# Fitting a minibinder to a bacterial methyltransferase

Our target was a bacterial methylated-DNA--[protein]-cysteine S-methyltransferase: MYIEKIKFKNFIVLIKANDEYLVSIDITNLNSIQEKSNHITKMTKIELEKYFNGEKYDFSKIKLNLNEHTIFRQNVLNQLKKIPYGTTVTYKELANSLNSKAFMAVGTALSKNPYLIILPCHRVIRSDASIGNFTCAVNGIKEYLLNLEKEYLSNKYRE

We began with this 64-residue minibinder: MLTPAERRFLRKARRALEFMREYAEEYPGEEEAQRALFRRLREIFDTPEEAEAFERLYREAARQ

Computed backbone of the complex, before any changes:
């Protein structure tokens, strides 16, 4: 198992890979993790650093593995890729895009997202425009990611 | 002759319409996400009048 981290503000983005594919992206505030990189973790770190620097970015170069998830969950997780940078959709809108009325099952699929940020579950919000729950232990990270994207999108069109 | 503010508005509107077009080409039929993108891009304009003008430009472009 190869592990790299990005220290950003008061949290750590934790990148895990094996020899073939990216295993997970997690967010934590624990800093005691020892790093051992490979080419996948190094490439992923570069792409995530671009994201945090305000480059809305295409993560298509990064090989993911969703085979452990049910087909329904794979469909939900893959649908996240289609939500534009700097925008949000509601759980209902996401379910509608999948021709599904199983809103609770959509929410459960999002809670199983192994690739935070890369599969942008943070862009899915409640219908009352509230942020809703997020899958990591770091409080406020969903709001932080949404505000980051909103700010950079606005700045892109300033000039 | 356009004012500097009008030139800035038109540049911003054209770039936003380009993003909308590029999204629709990459993800045809993703109507929910396309509407969400429009809602967000409407918000980048400085005044309600500019947002309404952008909306009119978007509707005209979509007619084609």
């Amino acid at each position: 198992m190869y592990i790299e981290k990005i220290k950003f503000k008061n949290f750590i983005v934790l990148i895990k890979a094996n020899d073939e594919y990216l295993v997970s992206i997690d967010i934590t505030n624990l800093n005691s993790i020892q790093e051992k990189s490979n080419h996948i973790t190094k490439m992923t770190k570069i792409e995530l650093e671009k994201y945090f620097n305000g480059e809305k970015y295409d993560f298509s170069k990064i090989k993911l593995n969703l085979n452990e998830h049910t087909i329904f969950r794979q469909n939900v997780l893959n649908q996240l890729k289609k939500i534009p940078y700097g925008t949000t959709v509601t759980y209902k809108e996401l379910a509608n895009s999948l021709n599904s009325k199983a809103f609770m099952a959509v929410g459960t699929a999002l809670s199983k997202n192994p690739y935070l940020i890369i599969l942008p579950c943070h862009r899915v919000i409640r219908s009352d425009a509230s942020i809703g729950n997020f899958t990591c232990a770091v409080n406020g990270i969903k709001e932080y990611l949404l505000n980051l994207e909103k700010e950079y999108l606005s700045n892109k069109y300033r000039e | 002759m356009l004012t500097p503010a009008e030139r800035r508005f038109l540049r911003k509107a054209r770039r936003a319409l380009e993003f909308m077009r590029e999204y629709a080409e990459e993800y045809p039929g993703e109507e929910e996400a396309q509407r969400a993108l429009f809602r967000r891009l409407r918000e980048i304009f400085d005044t309600p009048e500019e947002a309404e003008a952008f909306e009119r430009l978007y509707r005209e472009a979509a007619r084609q």

Let's walk across the site. On one side, target Gln79, Lys82 and Pro84 met the binder's first helix, connecting loop and second helix. That second helix also faced target Glu93 and Asn96, and reached toward target Gly86 and Lys150. On the other side, both helices rested against target Tyr157.

Every structure and outcome here is a computational prediction, and none comes from an assay. In each round, a script made substitutions in the best binder so far, which I'll call the parent sequence.

## The second helix and the target's C-terminal end

In round 1, Arg39→Val was predicted to be highly detrimental to binding. Binder Arg39, on the second helix, had formed a salt bridge with target Glu93. Valine has neither the charge nor the reach for that, which may be why the variant could not be placed reliably on the target.

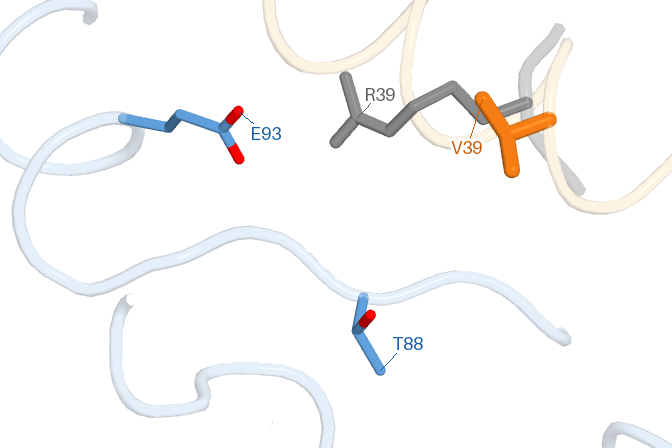
Arg39→Val overlaid on the parent pose near target Thr88 and Glu93, with the old side chain gray, the new one orange and target residues blue. Here and below, any dashes link polar atoms that lie close in one sampled model; the discussion ignores those that don't recur across predictions.

Now consider Ala36→Lys, which sharply worsened predicted binding. Binder Ala36, a turn away, had only grazed target Thr87, Thr88 and Val89. No dependable complex emerged, and I suspect a long, charged side chain lacked room there.

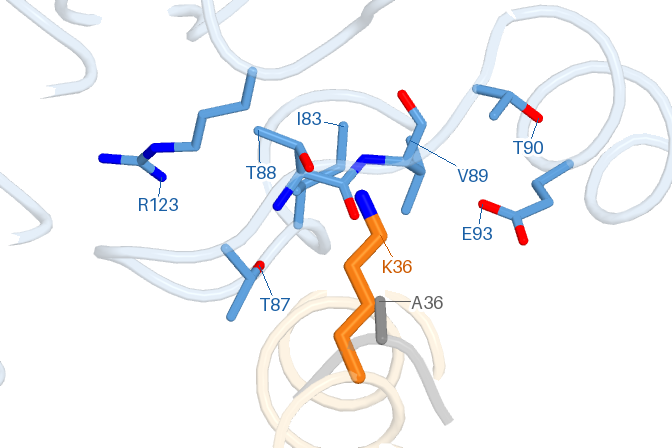
Ala36→Lys overlaid on the parent pose near target Thr87, Thr88 and Val89.

Under Lys12→Trp + Arg15→Gln, modelled binding was severely impaired. Both first-helix residues had leaned on target Tyr157, and binder Arg15 had hydrogen-bonded to the backbone of target Lys156. The variant's placement was uncertain, and we cannot divide the blame between the substitutions.

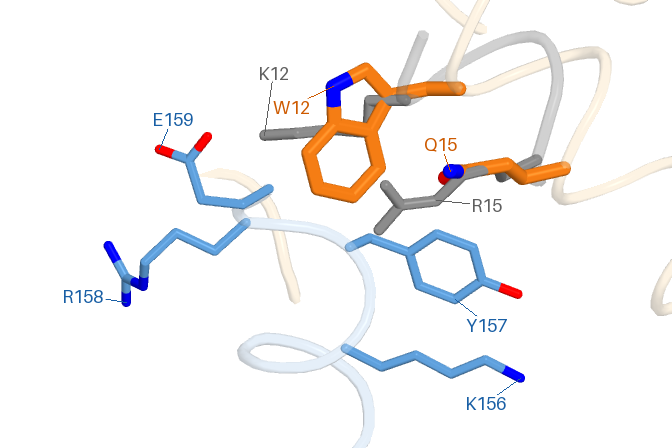
Lys12→Trp + Arg15→Gln overlaid on the parent pose near target Lys156 and Tyr157.

For Arg40→Gln, the computed verdict was strongly detrimental. From the second helix, binder Arg40 had hydrogen-bonded to target Ser154 and the backbones of target Gly86 and Lys150, while lying against target Thr87 and Leu153. The shorter, neutral glutamine probably could not span that loop and helix.

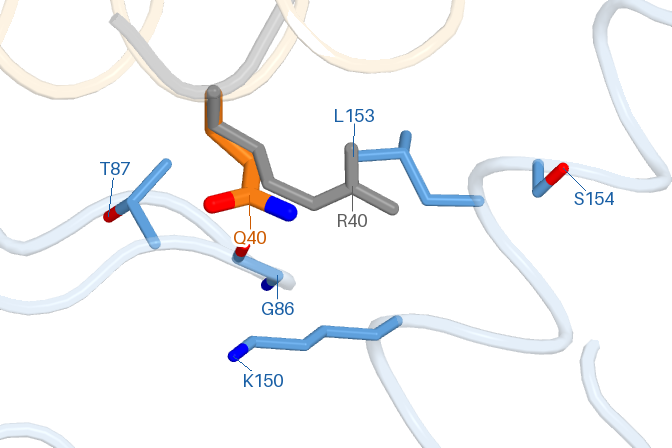
Arg40→Gln with target Gly86, Thr87, Lys150, Leu153 and Ser154.

## Around the binder's loop and along its flanking helices

Round 5 introduced Ala33→Val, and what we got was an improvement in predicted binding. Early in the second helix, alanine had just brushed target Lys82, Pro84 and Val89, whereas valine settled against the proline ring. That hydrophobic contact apparently outweighed a cost next door, where binder Glu32 lost its packing with target Glu93 and its hydrogen bond to target Asn96. This became the parent sequence.

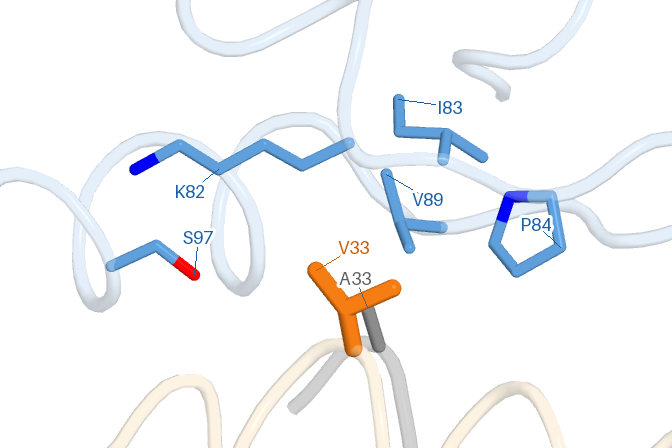
Ala33→Val with target Lys82, Pro84 and Val89.

Think of the next substitution, Tyr27→Asn, as a major downgrade to predicted binding. The loop tyrosine had rested against target Lys82. An aromatic ring can cover a lysine's hydrocarbon stem, and the small, polar asparagine likely could not, though no trustworthy structure showed this.

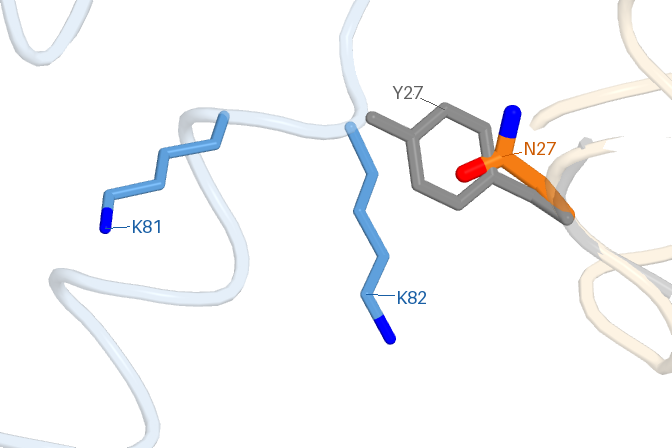
Tyr27→Asn overlaid on the parent pose near target Lys81 and Lys82.

Applied to the parent sequence, Lys12→Tyr + Ile44→Leu was predicted to be very damaging to binding. The original residues, one from each helix, had both touched target Tyr157. Either the bulkier ring or leucine's different branching might have spoiled that fit, but the new contacts were unresolved.

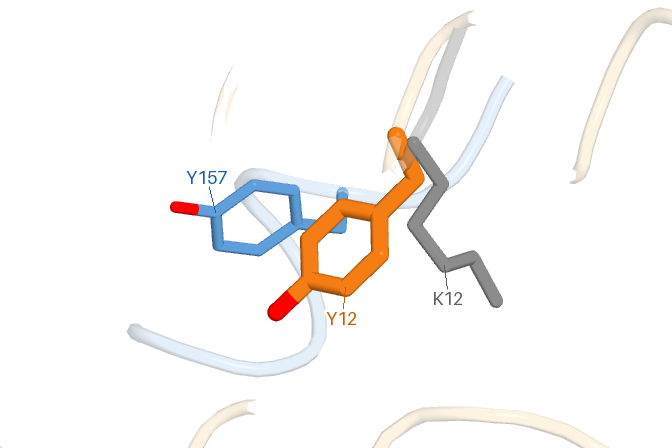
Lys12→Tyr overlaid on the parent pose near target Tyr157.

Then consider Glu32→Asn, which greatly worsened modelled binding. Binder Glu32 had touched target Asn96 and sat close to the like charge of target Glu93. You might have expected removing that repulsion to help, and the contacts don't explain why it didn't.

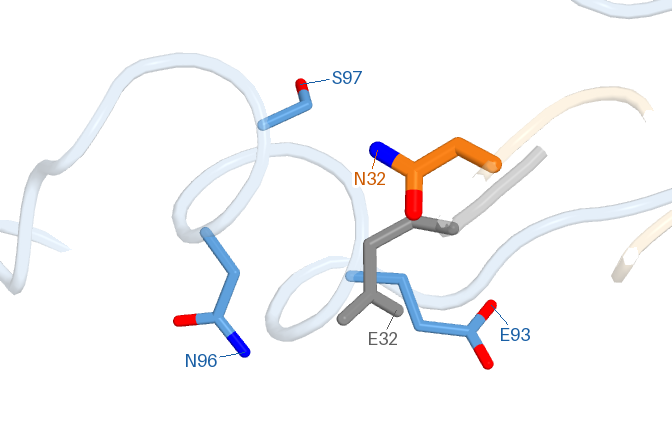
Glu32→Asn with target Glu93, Asn96 and Ser97.

Predicted binding under Glu30→His was badly impaired. Binder Glu30, in the loop, had hydrogen-bonded to target Gln79 and lain against target Lys82, forming a salt bridge. Histidine is mostly neutral, so it presumably lost that pairing.

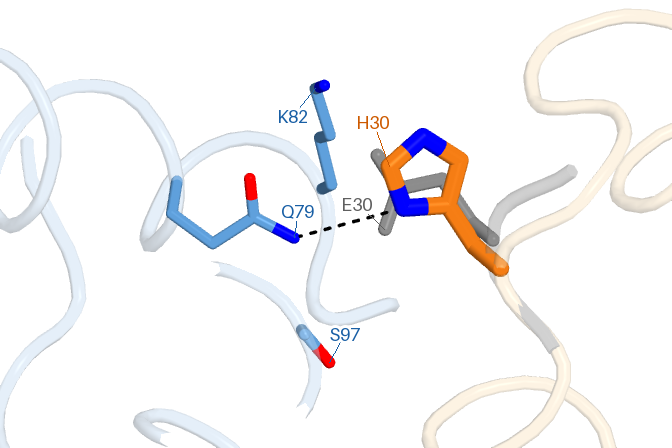
Glu30→His with target Gln79, Lys82 and Ser97.

Next came Glu30→Ala, and the computed verdict was again strongly detrimental. Alanine's methyl group offers neither a salt bridge nor a hydrogen bond. With neither a ring nor a small side chain giving a credible complex, the missing carboxylate seemed the likeliest cause.

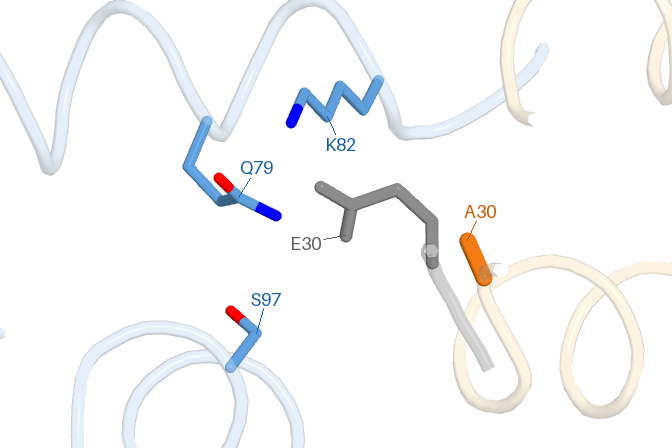
Glu30→Ala with target Gln79, Lys82 and Ser97.

## The face toward target Leu153 and Tyr157

Round 11 introduced Arg40→Leu, and we got a steep decline in predicted binding. Leucine might have replaced arginine's packing against target Leu153, but its side chain cannot hydrogen-bond to the backbones of target Gly86 and Lys150. Together with the glutamine result, this suggested a need for both length and hydrogen-bond donors.

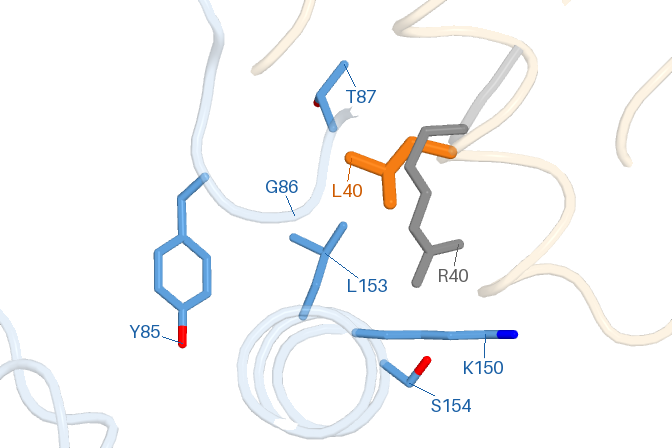
Arg40→Leu overlaid on the parent pose near target Gly86, Lys150 and Leu153.

Think of Phe19→His as an upgrade to modelled binding. On the first helix, phenylalanine had leaned on target Pro84, while histidine instead hydrogen-bonded to target Tyr157. A polar ring evidently offered something phenylalanine could not, and that bond may explain the gain. His19 joined Val33 in the parent sequence.

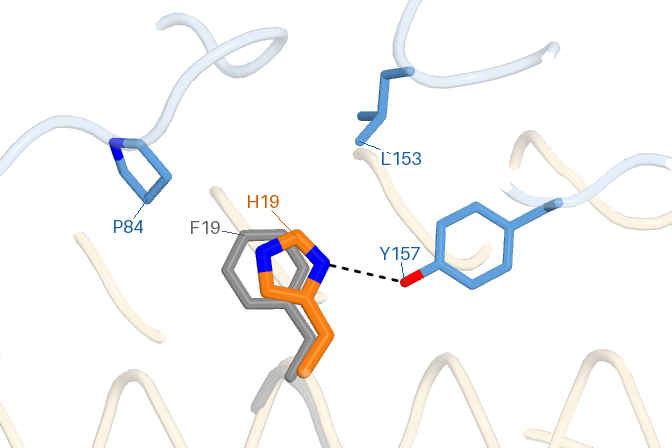
Phe19→His with target Pro84, Leu153 and Tyr157.

Applied to this binder, Ala16→Ile was predicted to be highly detrimental. Binder Ala16, on the first helix, already sat against target Tyr157. A larger, branched side chain probably crowded that ring, although the variant's position was too uncertain to tell.

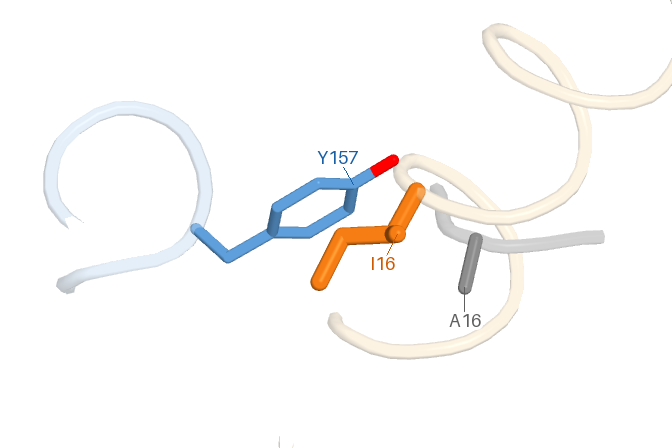
Ala16→Ile overlaid on the parent pose near target Tyr157.

## The two ends of the site

Consider Glu30→Leu + Val33→Tyr, which made predicted binding far worse. Leucine removed the carboxylate that had engaged target Gln79 and Lys82, and tyrosine put a large ring where valine had met target Pro84. Earlier rounds suggested that losing binder Glu30 was enough, so we cannot judge the tyrosine separately.

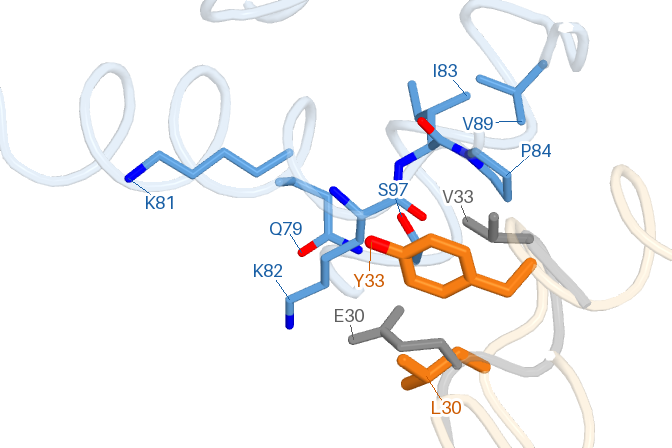
Glu30→Leu + Val33→Tyr overlaid on the parent pose near target Gln79, Lys82 and Pro84.

Under Tyr23→Arg + Glu30→Leu, computed binding was severely impaired. Binder Tyr23, on the first helix, had hydrogen-bonded to the backbone of target Lys82 and covered target Pro84. Adding a positive charge while removing a negative one plausibly suited that lysine poorly, but arginine's own share stayed unknown.

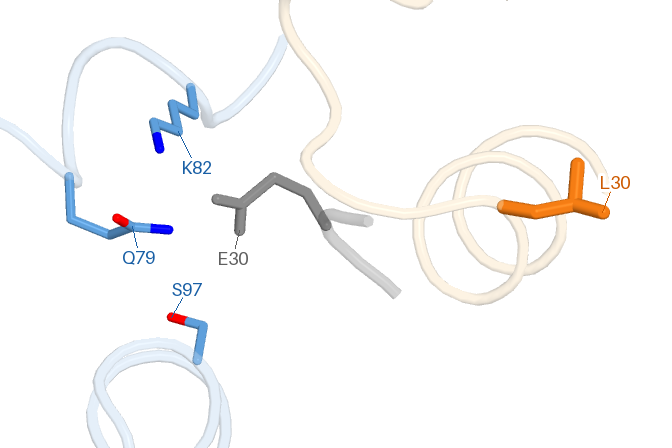
Glu30→Leu overlaid on the parent pose near target Gln79, Lys82 and Ser97.

For Arg15→Met, the computed verdict was roughly neutral. Methionine gave up the hydrogen bond to the backbone of target Lys156 but packed against that residue and target Tyr157, while binder Arg11 gained contact with target Glu159. The added packing may have offset the lost bond. The parent sequence kept Arg15.

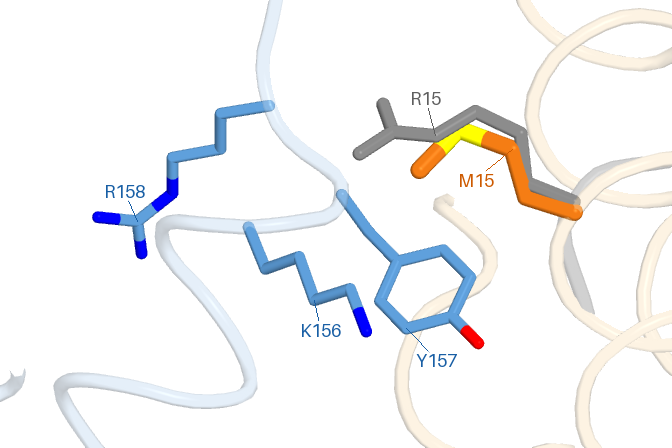
Arg15→Met with target Lys156, Tyr157 and Arg158.

Round 17 introduced Glu26→Arg + Val33→Pro, and we got an improvement in predicted binding. Binder Glu26, at the end of the first helix, had lacked a consistent partner, whereas arginine formed a salt bridge with target Asp58. Proline traded valine's packing for glancing contacts with target Lys82, Ile83, Pro84, Val89 and Ser97. Meanwhile, binder Glu32 regained its hydrogen bond to target Asn96, and binder Arg40 settled against target Thr87.

The new charge pair may have helped, and proline often suits the start of a helix, but neither substitution was tried alone. Both were kept.

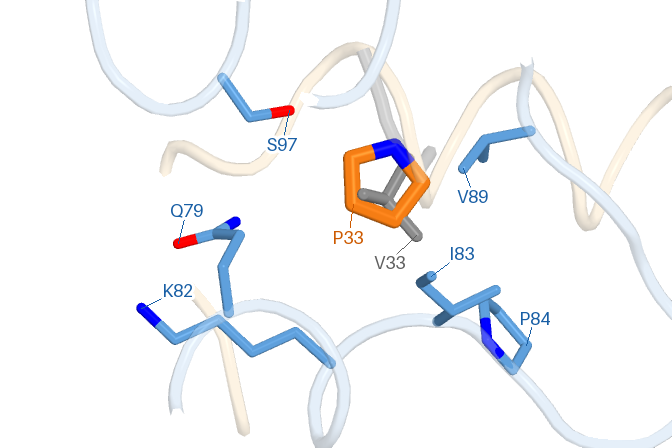
Val33→Pro with target Lys82, Ile83, Pro84, Val89 and Ser97.

## The whole interface

The best design carried Phe19→His + Glu26→Arg + Ala33→Pro and was predicted to bind far better than the start, with a confidently modelled interface: MLTPAERRFLRKARRALEHMREYAERYPGEEEPQRALFRRLREIFDTPEEAEAFERLYREAARQ

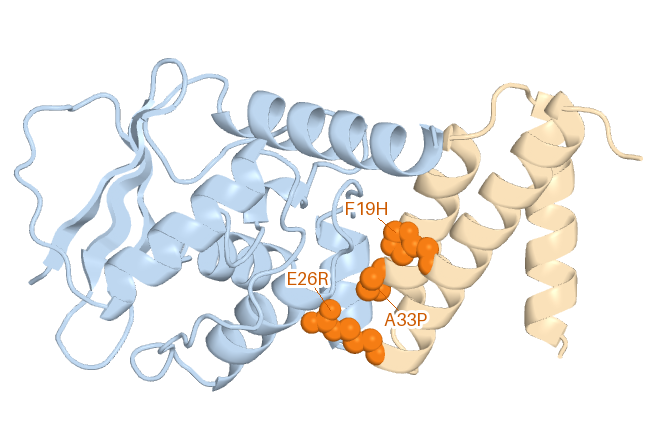
The final complex, with the target pale blue, the binder pale orange and side chains that differ from the start as orange spheres.

So what did this target want? The predictions favored arginine at binder position 40 to reach the backbones of target Gly86 and Lys150, arginine at 39 opposite target Glu93, and glutamate at 30 for target Gln79 and Lys82. Binder tyrosines at 23 and 27 covered the patch formed by target Lys82 and Pro84.

Around target Tyr157, they favored a small residue at binder position 16 and a hydrogen-bonding ring at 19, while 15 accepted either arginine or methionine. Binder position 33 did well with valine, or with proline accompanied by arginine at 26 facing target Asp58.

They argued against adding bulk at binder positions 16 and 36, shrinking the ring at 27, or removing the charged groups at 30, 39 and 40. That caution extended to binder Glu32, even though its charge looked out of place.